# Interface edits in a minibinder against a CULT domain-containing protein

The target was a CULT domain-containing protein from Desulfobulbaceae, possibly one domain of a longer chain. Its binding site combined hydrophobic side chains on β-strands with neighbouring loops that offered polar side chains and backbone groups.

Target sequence: MRGEPAGRRDETVLSDDREEEREGENPGIFCRTCAHRISSDNDRIAVNGSHTHTFFNPAGLVFELGCFRRAPGCLVSSEASNQFTWFAGYSWRPAFCARCAGHLGWRFEKVDHAFFSLILANLKNG

Starting 64-residue minibinder: MSAKEIFKETMRAMEEQMLIVYELEKILKKDPRDERARRLYRRARRILRDLVKIAQYFKELAKR

A model of the two together, with the target as the first chain:
Amino acid sequence: MRGEPAGRRDETVLSDDREEEREGENPGIFCRTCAHRISSDNDRIAVNGSHTHTFFNPAGLVFELGCFRRAPGCLVSSEASNQFTWFAGYSWRPAFCARCAGHLGWRFEKVDHAFFSLILANLKNG
Amino acid sequence: MSAKEIFKETMRAMEEQMLIVYELEKILKKDPRDERARRLYRRARRILRDLVKIAQYFKELAKR
Repeated sequence: MRGEPAGRRDETVLSDDREEEREGENPGIFCRTCAHRISSDNDRIAVNGSHTHTFFNPAGLVFELGCFRRAPGCLVSSEASNQFTWFAGYSWRPAFCARCAGHLGWRFEKVDHAFFSLILANLKNG
Repeated sequence: MSAKEIFKETMRAMEEQMLIVYELEKILKKDPRDERARRLYRRARRILRDLVKIAQYFKELAKR
């Protein structure tokens, strides 16, 4: 008989129907300036086949972005634009840290889908 | 002016202030010991913190 008994730990049991009780295992993504919780590691997504993207804006600023399905720590502009959009078919709204107002990225949206592209240099892992 | 319009105008002000912060960050990257630029950067960041509080207040008020 090989191997130790496995899979009967509290962590294993928690994976069954206690996903909500395991929020501590969903590491936060925080504003680098003020440590406000912006999103979570489980909210990372790939868009167009990649989680990360590098884009330029019209002023020549370079942004390295990570994509997230939600960013509840952001305050999002009320006005959308499609000017110079980096994701075809999406409009965008600037997104700011809801605590310190640091610019954290953009919410990209179309009729039935939206995601956040957040500036990785302005974030930190928990 | 309605709460919704005030929220919109406050967000526009935040976007304009963001551009100032980016410019000051470029200056400080080239010369981290520029004390005048650092004071202006701190001031610009304080303005942003005040604007976000105003925006959040009027965002909530506009839901009513």

The strands carried target L61, F63, L75, P94 and F96, and the loops included S77–E79 and A98–H103. The binder met them with two helices. Every effect on binding described here, like every structure, came from computation rather than measurement. Each candidate was made from, and compared with, the best design so far, called the incumbent.

1. E15R+K59L altered both helices. Binder E15 had hydrogen-bonded to target S77 and touched P94 and F96, while binder K59 grazed target L75. The pair was predicted to weaken binding greatly. No reliable pose emerged, leaving the cause unresolved.

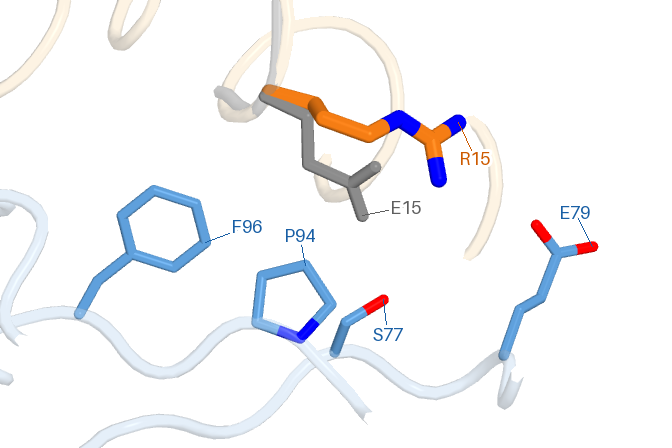
E15R overlaid on the earlier pose near target S77, E79, P94 and F96, with the old side chain gray, the new one orange and target residues blue. These views use one predicted model apiece and draw its polar contacts as dashes; the text follows the consensus of the predictions, so the two can differ.

2. M11W+M18L replaced two helix 1 methionines, the first lying against target L75, S77 and F96, the second against F96 and H103. The candidate scored far below the incumbent and could not be placed with confidence. Rigid or branched replacements may have fitted around target F96 less readily than flexible methionine.

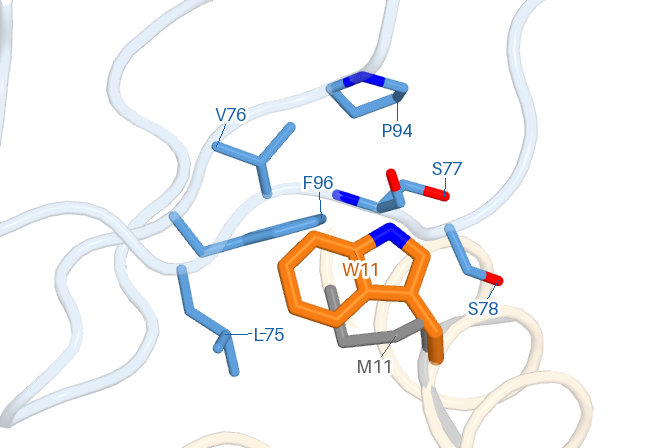
M11W overlaid on the earlier pose, with target L75–S78, P94 and F96.

3. Y22N shortened a helix 1 residue that touched target L61, F63 and H103 and hydrogen-bonded to H103. This single edit was predicted to be severely damaging. The pose became uncertain, probably because asparagine lacked the ring's reach and hydrophobic surface.

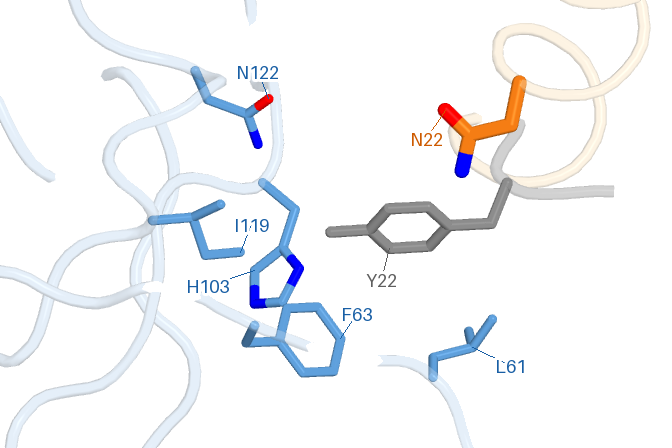
Y22N beside target L61, F63 and H103.

4. L48Q put an amide on helix 2, where leucine had rested against target A101. It was predicted to strengthen binding greatly and was carried forward. Glutamine kept the contact and added a hydrogen bond to the A101 backbone, suggesting that this loop rewarded a polar partner.

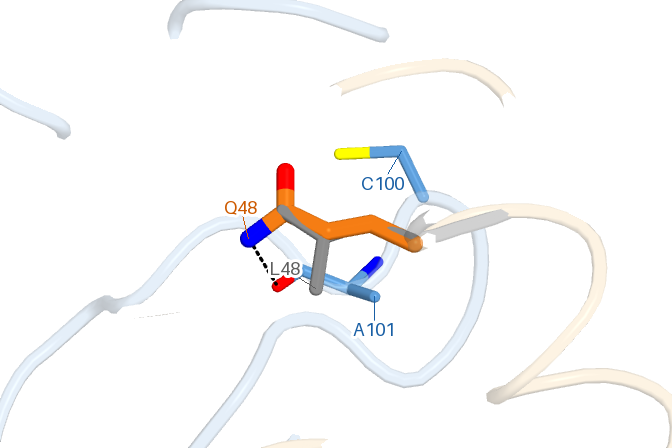
L48Q beside target C100 and A101.

5. E15V removed the carboxylate that bonded to target S77, at a position also touching P94 and F96. The edit was predicted to be tolerated, with no clear change, and was not kept. Valine touched only F96, so the hydrogen bond appeared dispensable.

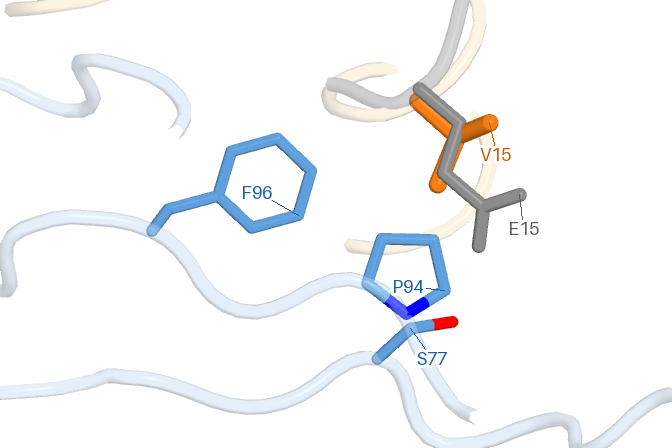
E15V with target S77, P94 and F96.

6. In M14F+K59N, the binder's methionine had contacted target F96 and A101, and its lysine target L75. A large weakening of binding was predicted, and no dependable pose was found. Phenylalanine may have crowded target F96, although its effect could not be separated from that of K59N.

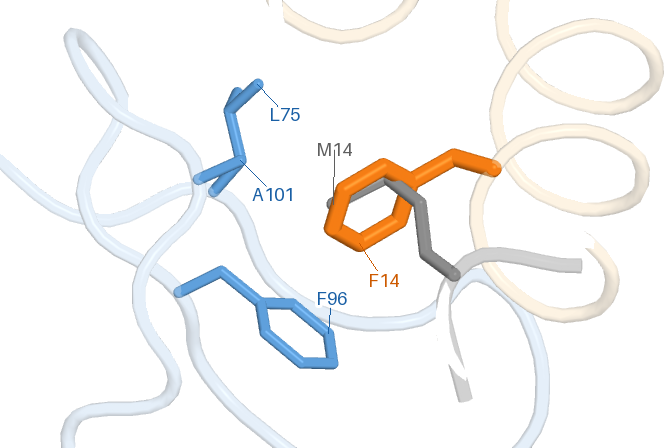
M14F with target L75, F96 and A101.

7. K8L exchanged a helix 1 lysine that formed a salt bridge with target E79. The candidate scored below the incumbent. Leucine lay against target S78 instead, and binder F7, M11 and E15 lost contacts with target L75, S77 and P94, respectively. Lysine's pairing with E79 had probably helped seat the helix.

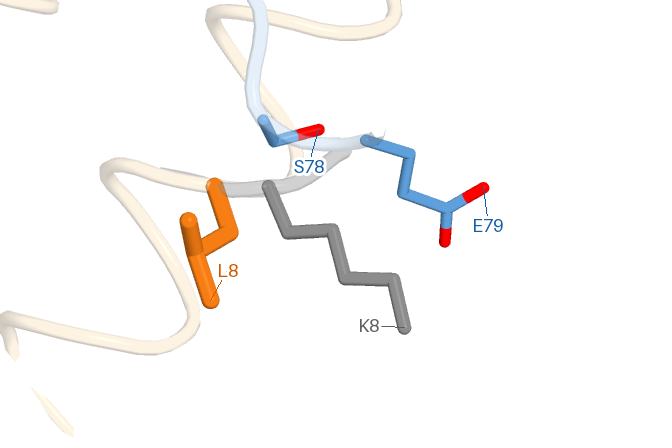
K8L near target S78 and E79.

8. Y22D+F58E introduced two acids. Binder Y22 had touched target L61 and hydrogen-bonded to H103, whereas binder F58 had no regular partner. The combination was predicted to be highly damaging. Neither acid engaged the target consistently, and binder Q48 lost its hydrogen bond. As with Y22N, removal of the ring was a likely cause.

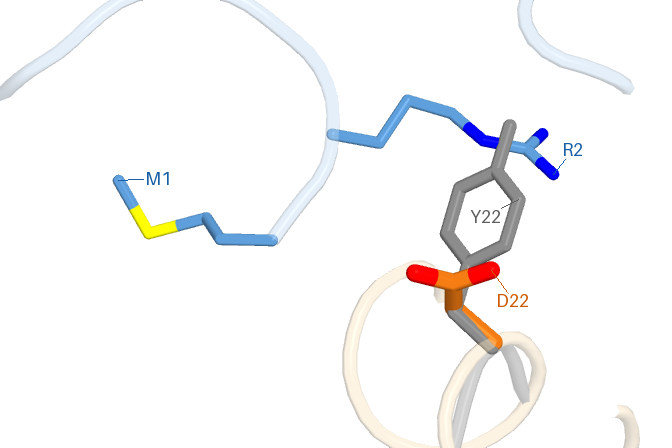
Y22D, with the old binder overlaid on the new pose and target M1 and R2 drawn.

9. M11H+V52H placed a histidine on each helix. Binder M11 had met target L75, S77 and F96, and binder V52 target A98 and A101. The result scored far below the incumbent, with its placement uncertain. Polar rings plausibly suited these largely nonpolar contacts poorly.

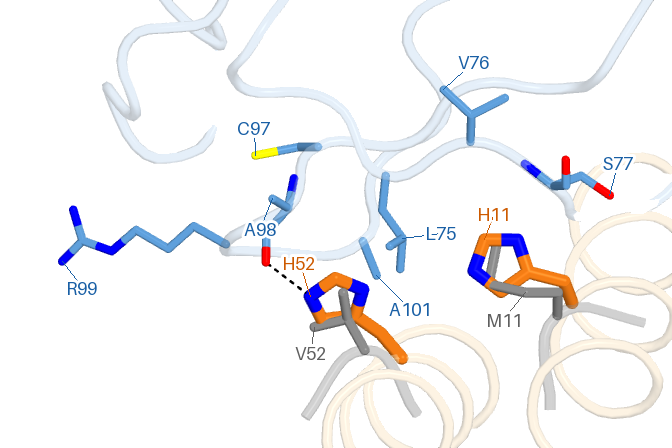
M11H+V52H with target L75–S77, C97–R99 and A101.

10. V52L+Q56L changed the valine beside target A98 and A101 and a glutamine that hydrogen-bonded to the A98 backbone. Predicted to be advantageous, this candidate became the incumbent. Binder L52 reached target L75 and all of A98–A101, and binder L56 also met L75. Binder R45 gained a hydrogen bond to the target C100 backbone, while binder Q48 lost its bond and packing with A101. Broader hydrophobic coverage apparently outweighed the losses, though neither leucine was tested alone.

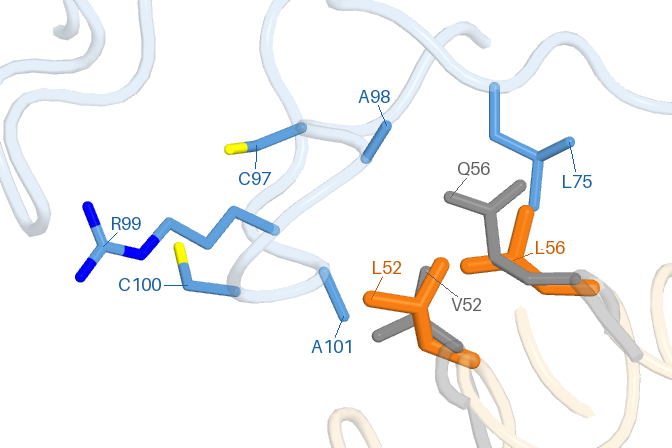
V52L+Q56L with target L75 and C97–A101.

11. R12L+E15R replaced the binder arginine salt-bridged to target E79 and the glutamate that engaged target S77 and P94. Together the edits were predicted to weaken binding. The leucine made no lasting contact, and the new arginine lay against target W92. Since E15V had been tolerated, the lost salt bridge or the incoming arginine was a likelier cause than the missing S77 bond.

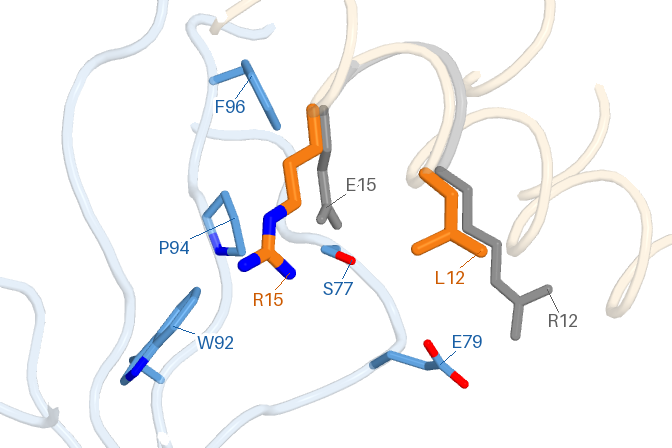
R12L+E15R with target S77, E79, W92, P94 and F96.

12. K8N+Q48V altered the lysine paired with target E79 and a glutamine that by then only brushed target A101. Predicted binding weakened sharply. Asparagine hydrogen-bonded to target S78, and valine skimmed C100 and A101. Helix 1 lost contacts with target S77, P94 and F96 while gaining others at A101 and H103. The partial resemblance to K8L suggested a shifted helix, but Q48V may also have contributed.

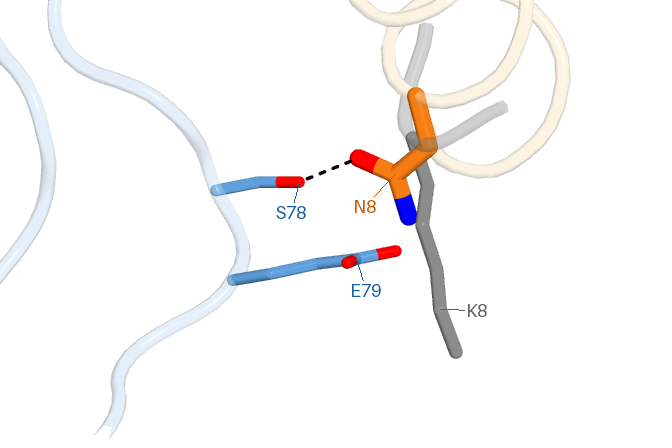
K8N near target S78 and E79.

13. A55S added a hydroxyl to a helix 2 residue in marginal contact with target L75. The candidate scored level with the incumbent and was set aside. Serine's contact was equally faint, so the hydroxyl presumably found little to engage.

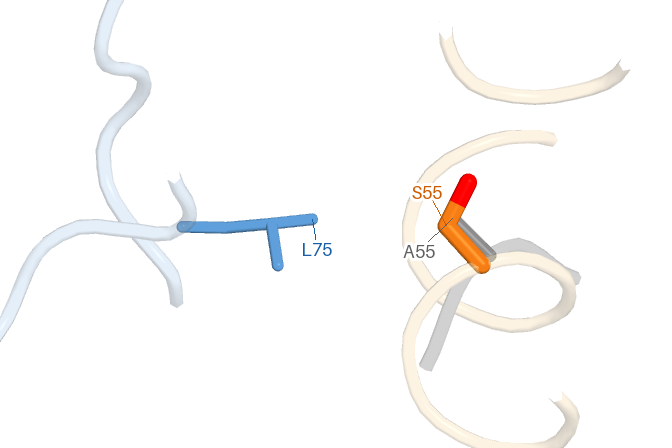
A55S beside target L75.

14. R45E+L52F reversed the charge of the residue bonded to the target C100 backbone and enlarged the one spanning target L75 and A98–A101. The pair was predicted to be very damaging, and no trustworthy pose resulted. Glutamate could not replace arginine as a hydrogen-bond donor, and phenylalanine may have been too bulky; either might have been responsible.

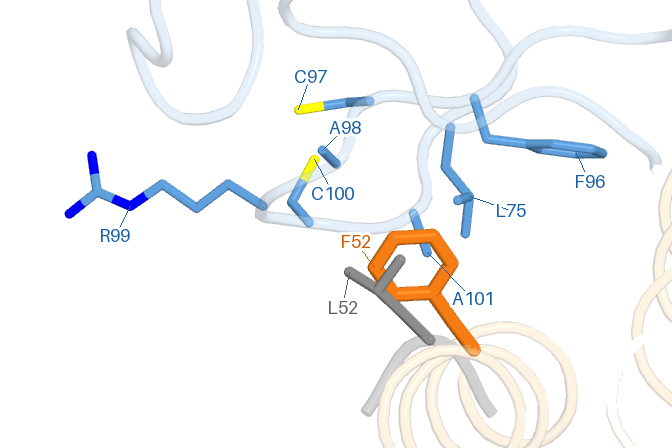
L52F with target L75 and F96–A101.

15. F7L+R45V replaced a helix 1 ring lying on target L75 and S78, along with the arginine bonded to target C100. This candidate scored below the incumbent. Leucine only grazed S78 and valine had no persistent contact, although binder Q48 regained its packing against target A101. Both replacements seemed too short to reach the former partners properly.

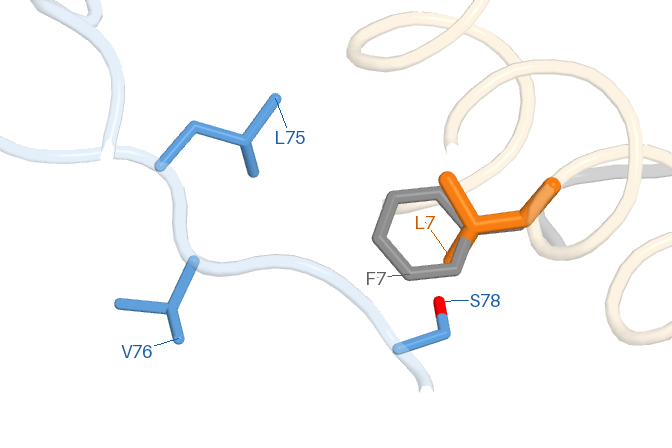
F7L with target L75, V76 and S78.

16. K26A+A55G trimmed a helix 1 lysine that touched target L61 and the alanine at the fringe of target L75. The edits were predicted to strengthen binding, and both were retained. Neither new residue contacted the target consistently, so the contacts did not explain the gain.

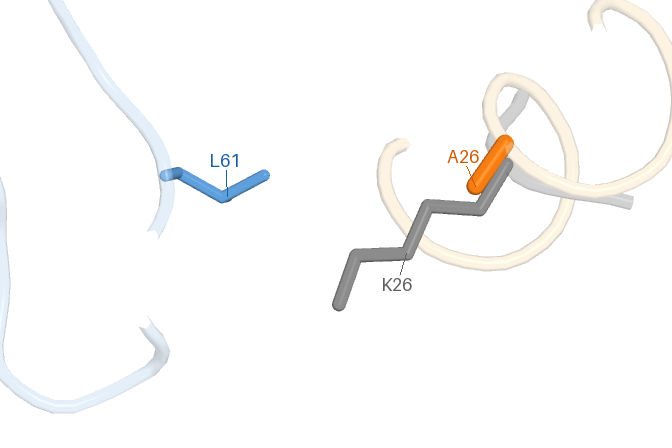
K26A beside target L61.

17. F7V+K8Y changed adjacent binder residues, the first touching target L75 and S78, the second E79. The candidate scored far below the incumbent. Tyrosine lay against E79 and hydrogen-bonded to it, but valine scarcely reached S78. The new bond seemingly could not offset losing the phenyl ring, the positive charge, or both.

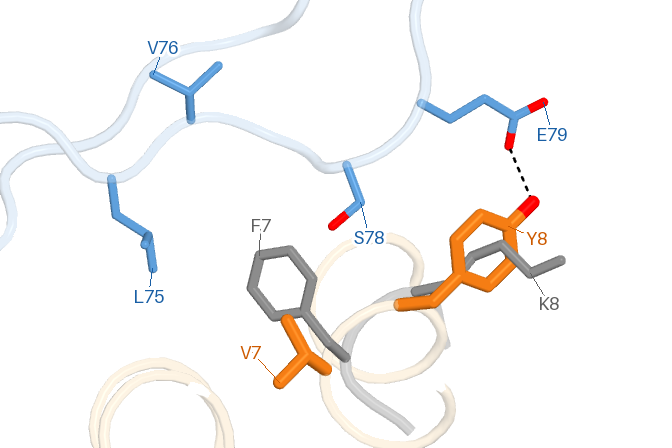
F7V+K8Y with target L75, V76, S78 and E79.

18. F7K+L52M edited two residues that shared target L75, with the phenylalanine also meeting S78 and the leucine A98–A101. They were predicted to weaken binding greatly. Lysine only brushed target V76 and S78, while methionine kept L75, A98 and A101 but missed R99 and C100. Reduced packing at the edited positions probably outweighed new contacts from binder K8 to target S78 and binder L56 to target A98.

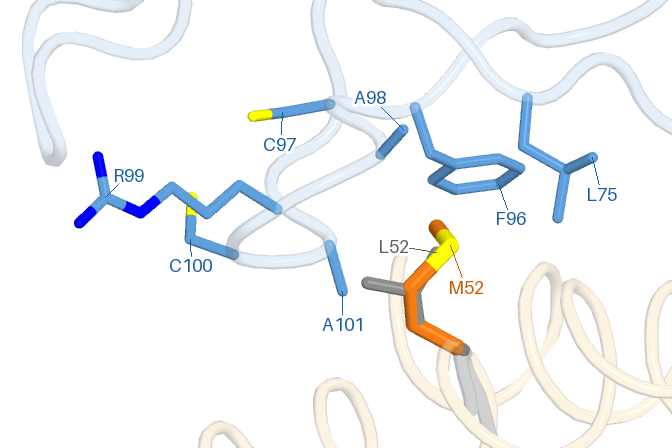
L52M with target L75 and F96–A101.

The best design was candidate 16, which carried K26A+L48Q+V52L+A55G+Q56L. It scored far above the starting design, and its interface was predicted with confidence.

Final sequence: MSAKEIFKETMRAMEEQMLIVYELEAILKKDPRDERARRLYRRARRIQRDLLKIGLYFKELAKR

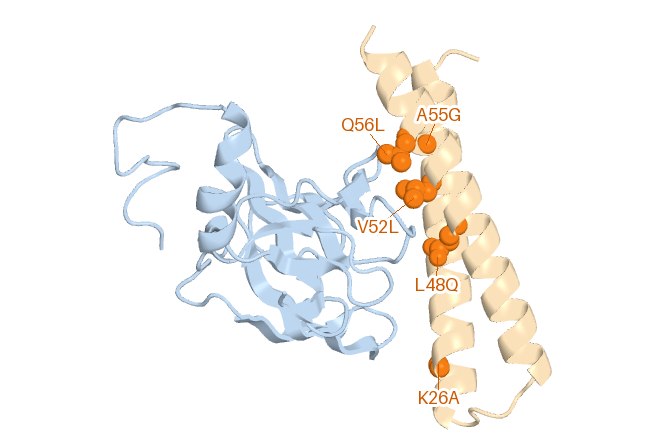
The final complex, with the target pale blue, the binder pale orange and side chains that differ from the start as orange spheres.

The predictions favored a binder that covered target L75 and F96 with nonpolar side chains and placed polar partners by the loops. On helix 1, this meant phenylalanine at 7, flexible methionines at 11, 14 and 18, tyrosine at 22 against target L61, F63 and H103, and basic residues at 8 and 12 near target E79. Of these, only K8 and Y22 were supported by single edits. On helix 2, the predictions favored leucines at 52 and 56, together with a hydrogen-bond donor to the target C100–A101 backbone, supplied first by binder Q48 and later by R45. Small residues at 26 and 55 were favored as a pair, and valine at 15 and serine at 55 were tolerated.

The predictions disfavored removing the ring at binder position 22 or the lysine at 8. On the less certain evidence of paired edits, they also argued against losing F7 or R45, putting arginine at 15, and introducing rings at 11, 14 or 52.